Biochemist: The target is a Bacteroidota protein with a secretion system C-terminal sorting domain, and the binder is a nanobody, numbered sequentially along its chain.

Target sequence: MKTSIKNKLVLVAMLGTITSYANLMPAPSSSEDIKPIMLTLDNVREGQRLLIKSDNGTILYRESISKTGFYKKEFDLTSLPNGNYFFEFDKDYEIKIIPFEVKGAQVTFNKDESKSIFKPVVNTKDNVVTIDKLALNNEPMEIEIFFDSGAYELIHSEEVSGVQTIQKAYKLLENVTGNYKIVCKTEGRVFVTYFKV

Starting nanobody: QVQLQESGGGLVQPGGSLRLSCAASGSPLSLSDMGWYRQVPGKERELVATITSKGSTNFADSARGRFTISRGNAKNTVYLQMNNLKPEDTAVYYCWSRLIILPGEKTWGQGTQVTVSS

Modelled complex:
């Protein structure tokens, strides 16, 4: 595939089985002749979500990926009012964010502003729960553990910061079976995992 | 992922009025061009009225002066007010929308029957 990326600033250079990247069809530099942008995504899975949001979080477009494999869709982003926006790809293990600006019917992508929010991974075995989070910029994570005793009640809370790899293990209440909820708050997002012991 | 639901059709006498509604979900109407087509069985759909995302309106000659189109952004709904109805206005009326970021993609509603007869 010869990629004529409309905005090379959105190039995700990672190749492999877990490569997460967006390939945007290049637009002419001329704002007067800007063609629709072709968004392509490799390694998508059915049920993952694609969104376009304004910078205040308003959802302008949402789509659930209908087929695993390759995704391709045409957008005319120059039709949006002037402002700041972003694509959001809610994937299995990360949220990929690709910001863009619309100004004077011109769309600008800045790859230095693209980022991934790696999701916390929660695993349980017996009465032990482990939480792993890749925090490459030492991002803090708040961890809250709830138990359902008629309503979810907070039984533990802490914040982990200052490390690039967060690894926590918690021994749950002994001799108590039931439903738990773990809430991880990091990088402005909330991740909720439910499990039963 | 935009879904459209029309309502307000029915039977009306000549000279009467109806107000059609088209409720949208899945995207804000402020970023959509919207409109109405109608279809008599066995014929192609024909334009009735359009309203752009910026509020500009356009009408087919057969509708001009009798119909108005408006949007209620708070209810995410487009309205077609039809006055002085005539038997030739009998058709299935379809709402459509096009999100302005999706070139060439129209979403159509299921249609609502309008019947003008005594």
């Amino acid at each position: 595939m010869k990629t004529s990326i409309k905005n090379k600033l959105v190039l995700v250079a990672m190749l492999g089985t877990i490569t997460s990247y967006a390939n945007l069809m290049p637009a002419p530099s001329s704002s007067e002749d800007i063609k629709p942008i072709m968004l392509t995504l490799d390694n998508v899975r059915e049920g993952q979500r694609l969104l376009i949001k304004s910078d205040n979080g308003t959802i302008l477009y949402r789509e659930s990926i209908s087929k695993t494999g390759f995704y391709k869709k045409e957008f005319d982003l120059t039709s949006l009012p002037n402002g700041n926006y972003f694509f959001e790809f809610d994937k299995d293990y990360e949220i990929k964010i690709i910001p863009f600006e619309v100004k004077g019917a011109q769309v600008t992508f800045n790859k230095d502003e693209s980022k991934s929010i790696f999701k916390p991974v929660v695993n349980t075995k017996d009465n032990v729960v482990t939480i792993d989070k890749l925090a490459l910029n030492n991002e803090p994570m708040e961890i809250e553990i709830f138990f359902d005793s008629g309503a979810y009640e907070l039984i533990h809370s802490e914040e982990v910061s200052g490390v690039q790899t967060i690894q926590k293990a918690y021994k749950l209440l002994e001799n108590v079976t039931g439903n738990y909820k773990i809430v991880c708050k990091t990088e402005g997002r909330v991740f909720v995992t439910y499990f039963k012991v | 992922q935009v879904q459209l639901q029309e309502s307000g059709g029915g039977l009306v006498q000549p000279g009467g009025s109806l107000r059609l509604s088209c409720a949208a979900s899945g995207s804000p109407l402020s970023l959509s061009d919207m409109g109405w087509y109608r279809q008599v069985p066995g014929k192609e759909r024909e334009l009735v009225a359009t309203i752009t995302s910026k509020g500009s309106t356009n009408f087919a000659d057969s509708a001009r002066g009798r119909f108005t189109i408006s949007r209620g952004n708070a209810k995410n709904t487009v309205y077609l007010q039809m006055n002085n109805l005539k038997p030739e206005d009998t058709a299935v009326y379809y709402c459509w929308s096009r999100l302005i970021i999706l070139p060439g993609e129209k979403t159509w509603g299921q249609g609502t029957q309008v019947t003008v007869s005594s």

Where is the site?

Structural biologist: It lies on the target strands bearing Ile52, Leu60, Tyr61, Lys73 and Phe75, and extends to Asp76, Ser79 and Leu80. The nanobody meets it mainly through CDR3, with help from CDR1. All structures and outcomes here come from computational prediction, not measurement.

Biochemist: What about Ile101 to Trp with Pro103 to Asn, both in CDR3?

Structural biologist: That variant is a far poorer predicted binder than the start, our reference. Ile101 lies against the target's Tyr61, Phe75, Asp76 and Leu80, and Pro103 against Asp76, but the variant has no reliable placement. Excess bulk or a looser loop could be responsible.

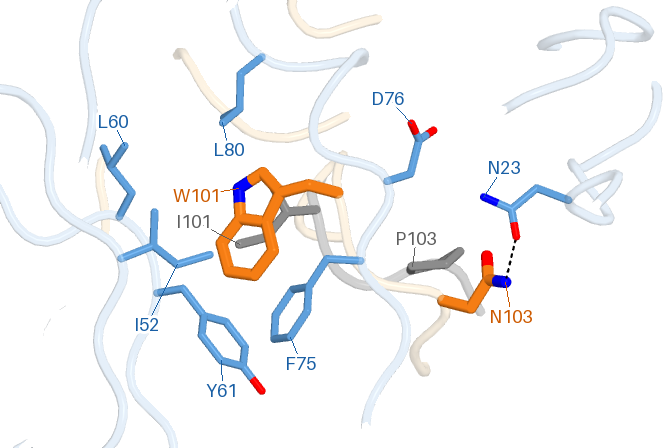
Ile101 to Trp and Pro103 to Asn near target Tyr61, Phe75 and Asp76, with old side chains gray, new ones orange and target residues blue. Each close-up shows one of several predicted models, with close polar atoms joined by dashes; the discussion ignores those that don't recur across predictions.

Biochemist: And Ser27 to Met in CDR1, with Ile101 to Thr?

Structural biologist: Together they are expected to reduce affinity sharply, and no dependable complex emerges. Met cannot make Ser27's hydrogen bond to the target's Leu60 backbone, while Thr brings a hydroxyl to a greasy patch. Either might hurt.

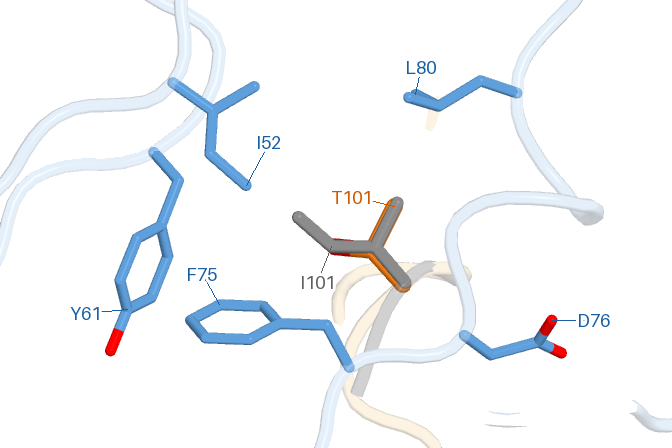
Ile101 to Thr beside target Tyr61, Phe75 and Leu80.

Biochemist: Leu102 to Tyr, in CDR3?

Structural biologist: This is a much poorer predicted binder. Leu102 rests on the target's Tyr61 and Phe75. With Tyr the docking becomes uncertain, perhaps because a long, polar-tipped ring fits badly there.

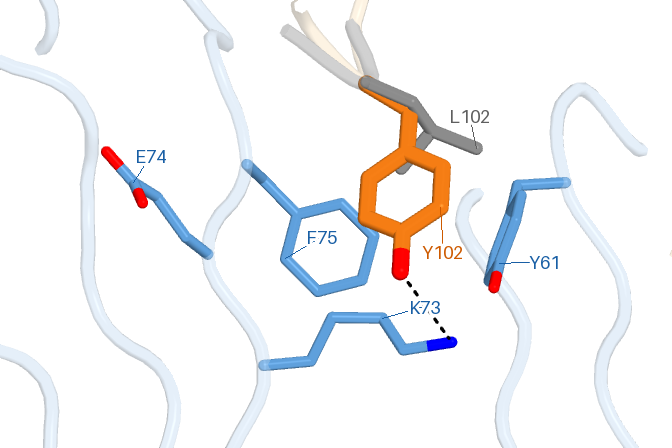
Leu102 to Tyr near target Tyr61 and Phe75.

Biochemist: Ile101 to Leu with Leu102 to Val?

Structural biologist: Predicted affinity is about unchanged, so the reference stays. Leu101 keeps the backbone hydrogen bond with target Asp76 and the contact with Leu80, but exchanges Tyr61 and Phe75 for Leu60 and Leu77. Val102 still covers those two rings. The binder's Leu31 loses target Pro81, and Ile100 its bond to target Ser79, yet this aliphatic pair seems tolerated.

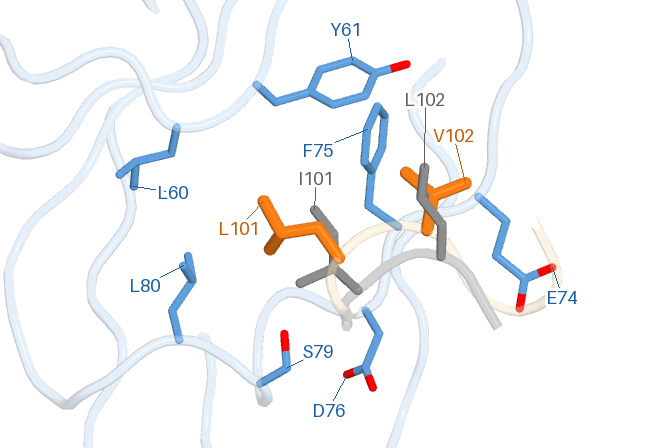
Ile101 to Leu and Leu102 to Val near target Leu60, Tyr61 and Phe75, with the old binder laid onto the new pose.

Biochemist: Ile101 to Ala alone?

Structural biologist: Expect a large drop in affinity. No trustworthy binding mode remains. A methyl group presumably cannot span the target's Tyr61, Phe75 and Leu80 as Ile does, which suggests that this position is an anchor.

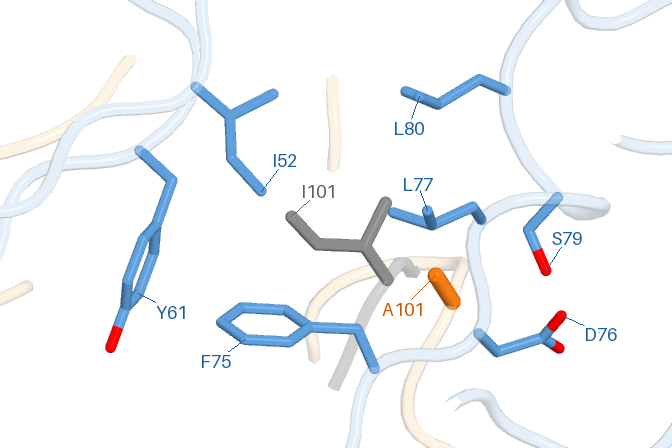
Ile101 to Ala, laid onto the earlier pose, near target Tyr61, Phe75 and Leu80.

Biochemist: Ile100 to Phe and Glu105 to Thr, both in CDR3?

Structural biologist: The pair makes a far poorer predicted binder, with no settled position. In the reference, Ile100 touches target Ser79 and bonds to it through the backbone, while Glu105 forms a salt bridge with target Lys73. Thr lacks that charge, but its effect cannot be separated from the added ring's.

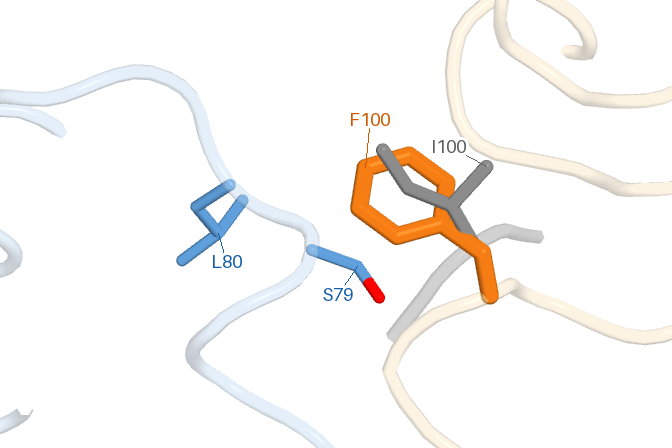
Ile100 to Phe near target Ser79 and Leu80.

Biochemist: Ile101 to Phe?

Structural biologist: This substitution is expected to enhance affinity, and the variant becomes the reference. Phe keeps the backbone bond with target Asp76 and the packing against Tyr61 and Leu80. It gives up packing on Phe75 and Asp76 but reaches the target's Ile52, so the ring probably fills the hydrophobic patch more fully.

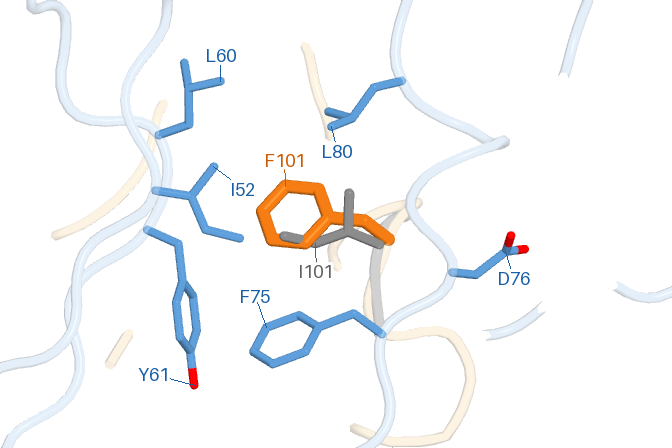
Ile101 to Phe among target Ile52, Tyr61 and Leu80.

Biochemist: Ile100 to Phe with Phe101 to Tyr?

Structural biologist: It is a poorer predicted binder, and it docks differently. Phe100 leaves target Ser79 and takes over the anchor's role, contacting Ile52, Leu60, Tyr61, Phe75 and Leu80 and bonding with the Asp76 backbone. Tyr101 moves to target Tyr61 and Phe75, with a backbone bond to Lys73. The patch apparently attracts Phe even when the loop must shift.

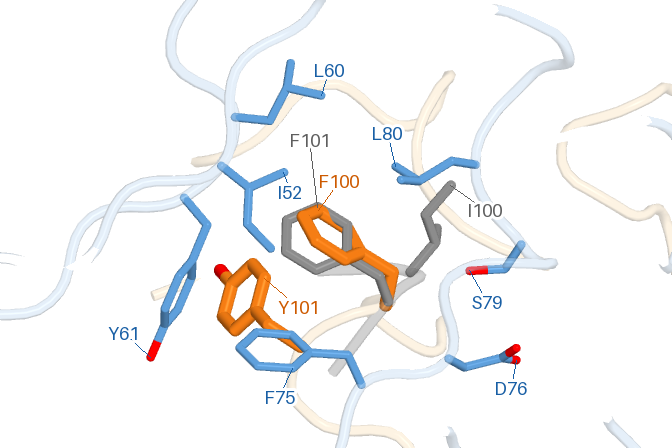
Ile100 to Phe and Phe101 to Tyr around target Ile52, Tyr61, Phe75 and Leu80.

Biochemist: Ile100 to Val with Phe101 to Ile?

Structural biologist: Affinity is predicted to fall steeply. Val100 preserves the contacts with target Ser79, but Ile101 returns to Phe75 and no longer reaches the target's Ile52. Although binder Pro103 gains Phe75, CDR1 loosens: Ser27 and Pro28 release target Leu60, and Leu31 releases Pro81. Losing the ring is a plausible cause, though Val may contribute.

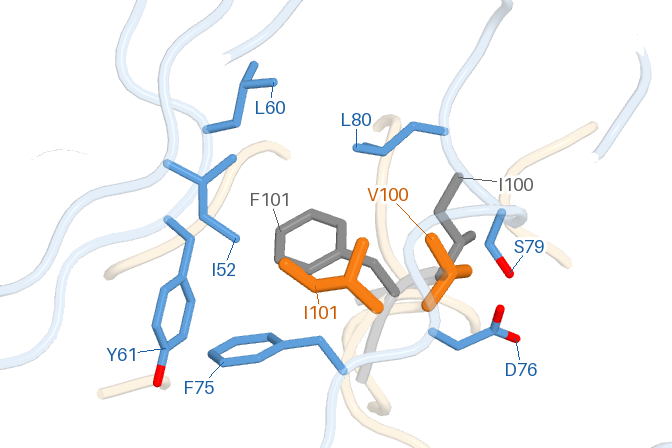
Phe101 to Ile and Ile100 to Val near target Ile52, Phe75 and Ser79.

Biochemist: Leu99 to Thr in CDR3, with Phe101 to Tyr?

Structural biologist: This gives a much poorer predicted binder that cannot be placed with confidence. Leu99 lies on target Tyr61, and Phe101 against Ile52, Tyr61 and Leu80. Both substitutions add hydroxyls, which may be costly to bury there.

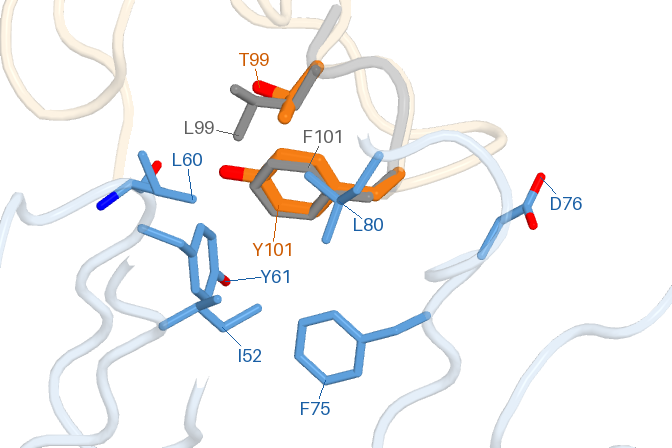
Phe101 to Tyr and Leu99 to Thr, laid onto the earlier pose, near target Ile52, Tyr61 and Leu80.

Biochemist: The binder's Thr52 to Asp in CDR2, with Ile100 to Pro?

Structural biologist: This variant is a better predicted binder and the new reference. Neither Thr nor Asp makes steady contact, and Pro100 only grazes target Asp76 and Ser79, losing Ile's hydrogen bond. Elsewhere, binder Ser27 switches its bond from the target's Leu60 backbone to that of Arg62, framework Gln1 switches from Arg62 to Ser64, and binder Leu102 loses target Lys73. Proline may stiffen CDR3 usefully, but the pairing leaves the credit uncertain.

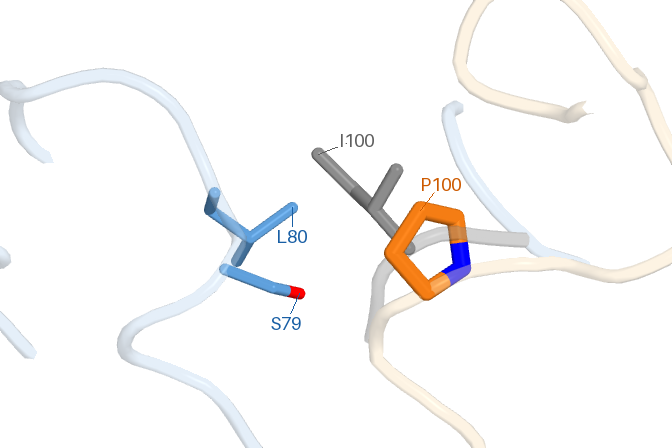
Ile100 to Pro near target Ser79 and Leu80.

Biochemist: Phe101 to Ile by itself, in this background?

Structural biologist: That is expected to reduce affinity greatly, leaving no credible pose. Phe101 here contacts the target's Ile52, Tyr61 and Leu80 and makes backbone bonds to Asp76 and Ser79. Ile docks in the starting nanobody, so this version seems more dependent on the ring.

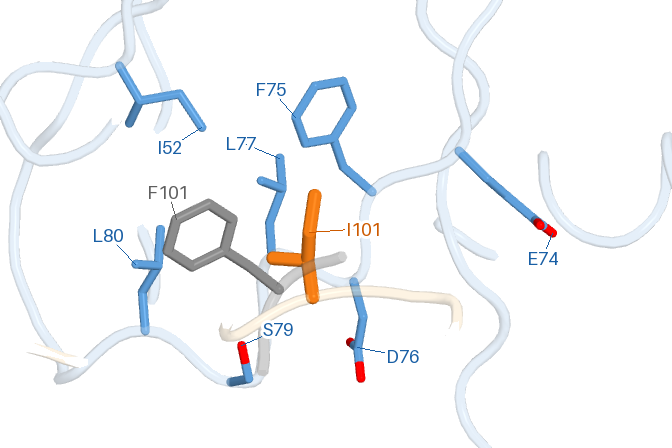
Phe101 to Ile, laid onto the earlier pose, near target Ile52, Phe75 and Leu80.

Biochemist: Lys106 to Arg, in CDR3?

Structural biologist: The predicted binding is essentially the same, and the reference stands. Neither side chain engages the target consistently, and the positive charge is conserved.

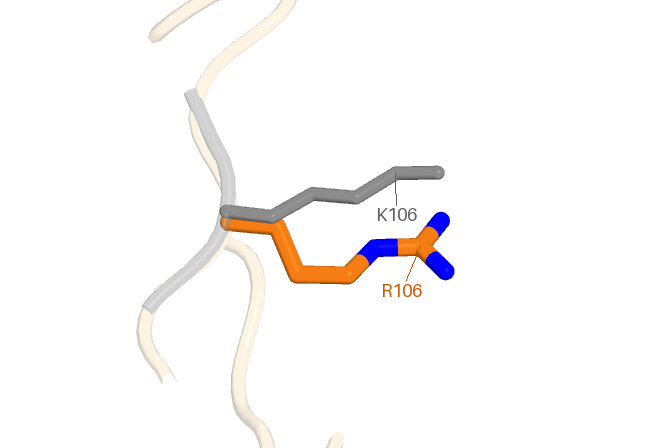
Lys106 to Arg, with no target residue close enough to draw.

Biochemist: Pro100 to His?

Structural biologist: His makes it a far poorer predicted binder. It forms a backbone bond to target Ser79, which Pro hardly touches, and binder Leu31 gains Leu80. However, binder Ser27 slips from target Arg62 back to Leu60, and Pro28 loses Ile59. Proline's effect on loop shape may matter more than the local hydrogen bond.

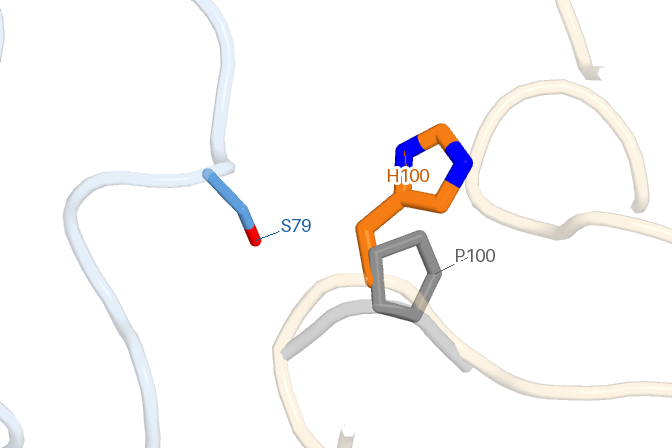
Pro100 to His beside target Ser79.

Biochemist: And Pro100 to Arg?

Structural biologist: It too is expected to reduce affinity heavily. Like Pro, Arg only brushes target Asp76 and Ser79, so local contacts do not explain the loss. Binder Ser27 again returns to target Leu60, and Gln1 to Arg62, consistent with proline influencing how the whole nanobody sits.

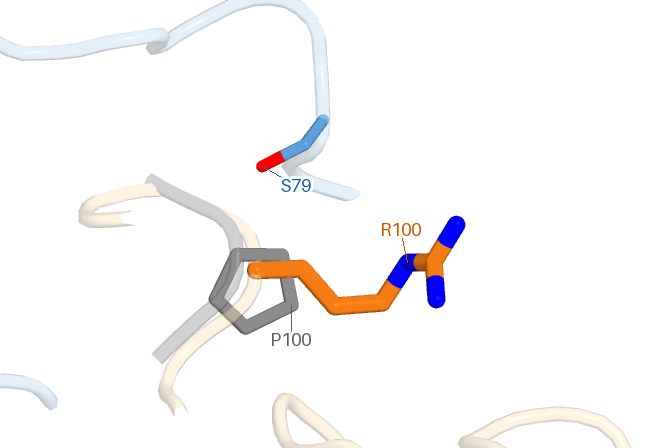
Pro100 to Arg beside target Ser79.

Biochemist: Leu99 to Phe?

Structural biologist: This is a better predicted binder and replaces the reference. Phe lies on target Tyr61, as Leu does, but may offer it a broader, aromatic face. Binder Phe101 also gains target Phe75 and Leu102 regains Lys73, while Pro103 loses Phe75.

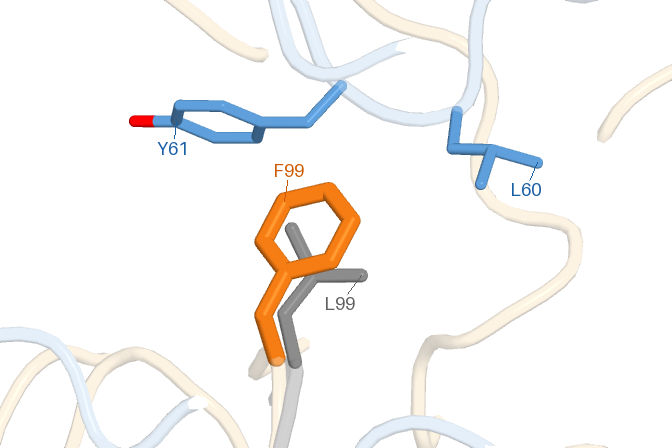
Leu99 to Phe near target Leu60 and Tyr61.

Biochemist: Which design is best overall?

Structural biologist: The one carrying Thr52 to Asp, Leu99 to Phe, Ile100 to Pro and Ile101 to Phe. It is a far better predicted binder than the start, although its modelled interface is only moderately confident.

Final nanobody: QVQLQESGGGLVQPGGSLRLSCAASGSPLSLSDMGWYRQVPGKERELVATIDSKGSTNFADSARGRFTISRGNAKNTVYLQMNNLKPEDTAVYYCWSRFPFLPGEKTWGQGTQVTVSS

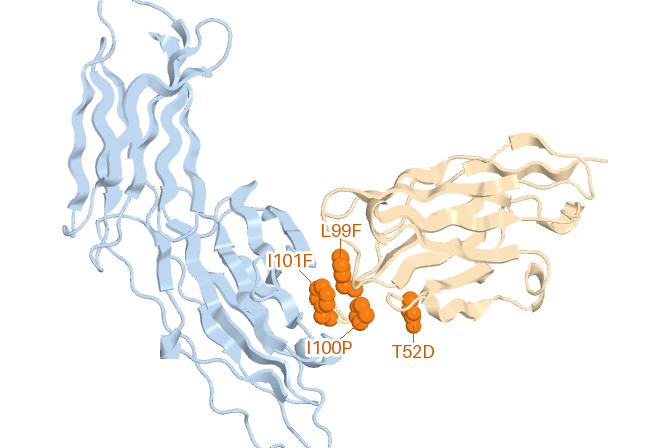
The final complex, with the target pale blue, the binder pale orange and side chains that differ from the start as orange spheres.

Biochemist: So what does this target want from a binder?

Structural biologist: The predictions favor a hydrophobic CDR3 anchored by Phe101, which sits among the target's Ile52, Tyr61, Phe75 and Leu80 and bonds through its backbone to Asp76 and Ser79. They favor Phe at binder position 99 against target Tyr61, Pro at 100, apparently for shape, and a modest aliphatic side chain at 102. Binder Ser27 and Pro28 hold the target stretch from Ile59 to Arg62, and Glu105 pairs with target Lys73, though none is tested alone. They disfavor Ala or a return to Ile at 101, Tyr at 102, and His or Arg at 100. Trp, Thr and Tyr at 101 also look unpromising, but appear only alongside other substitutions.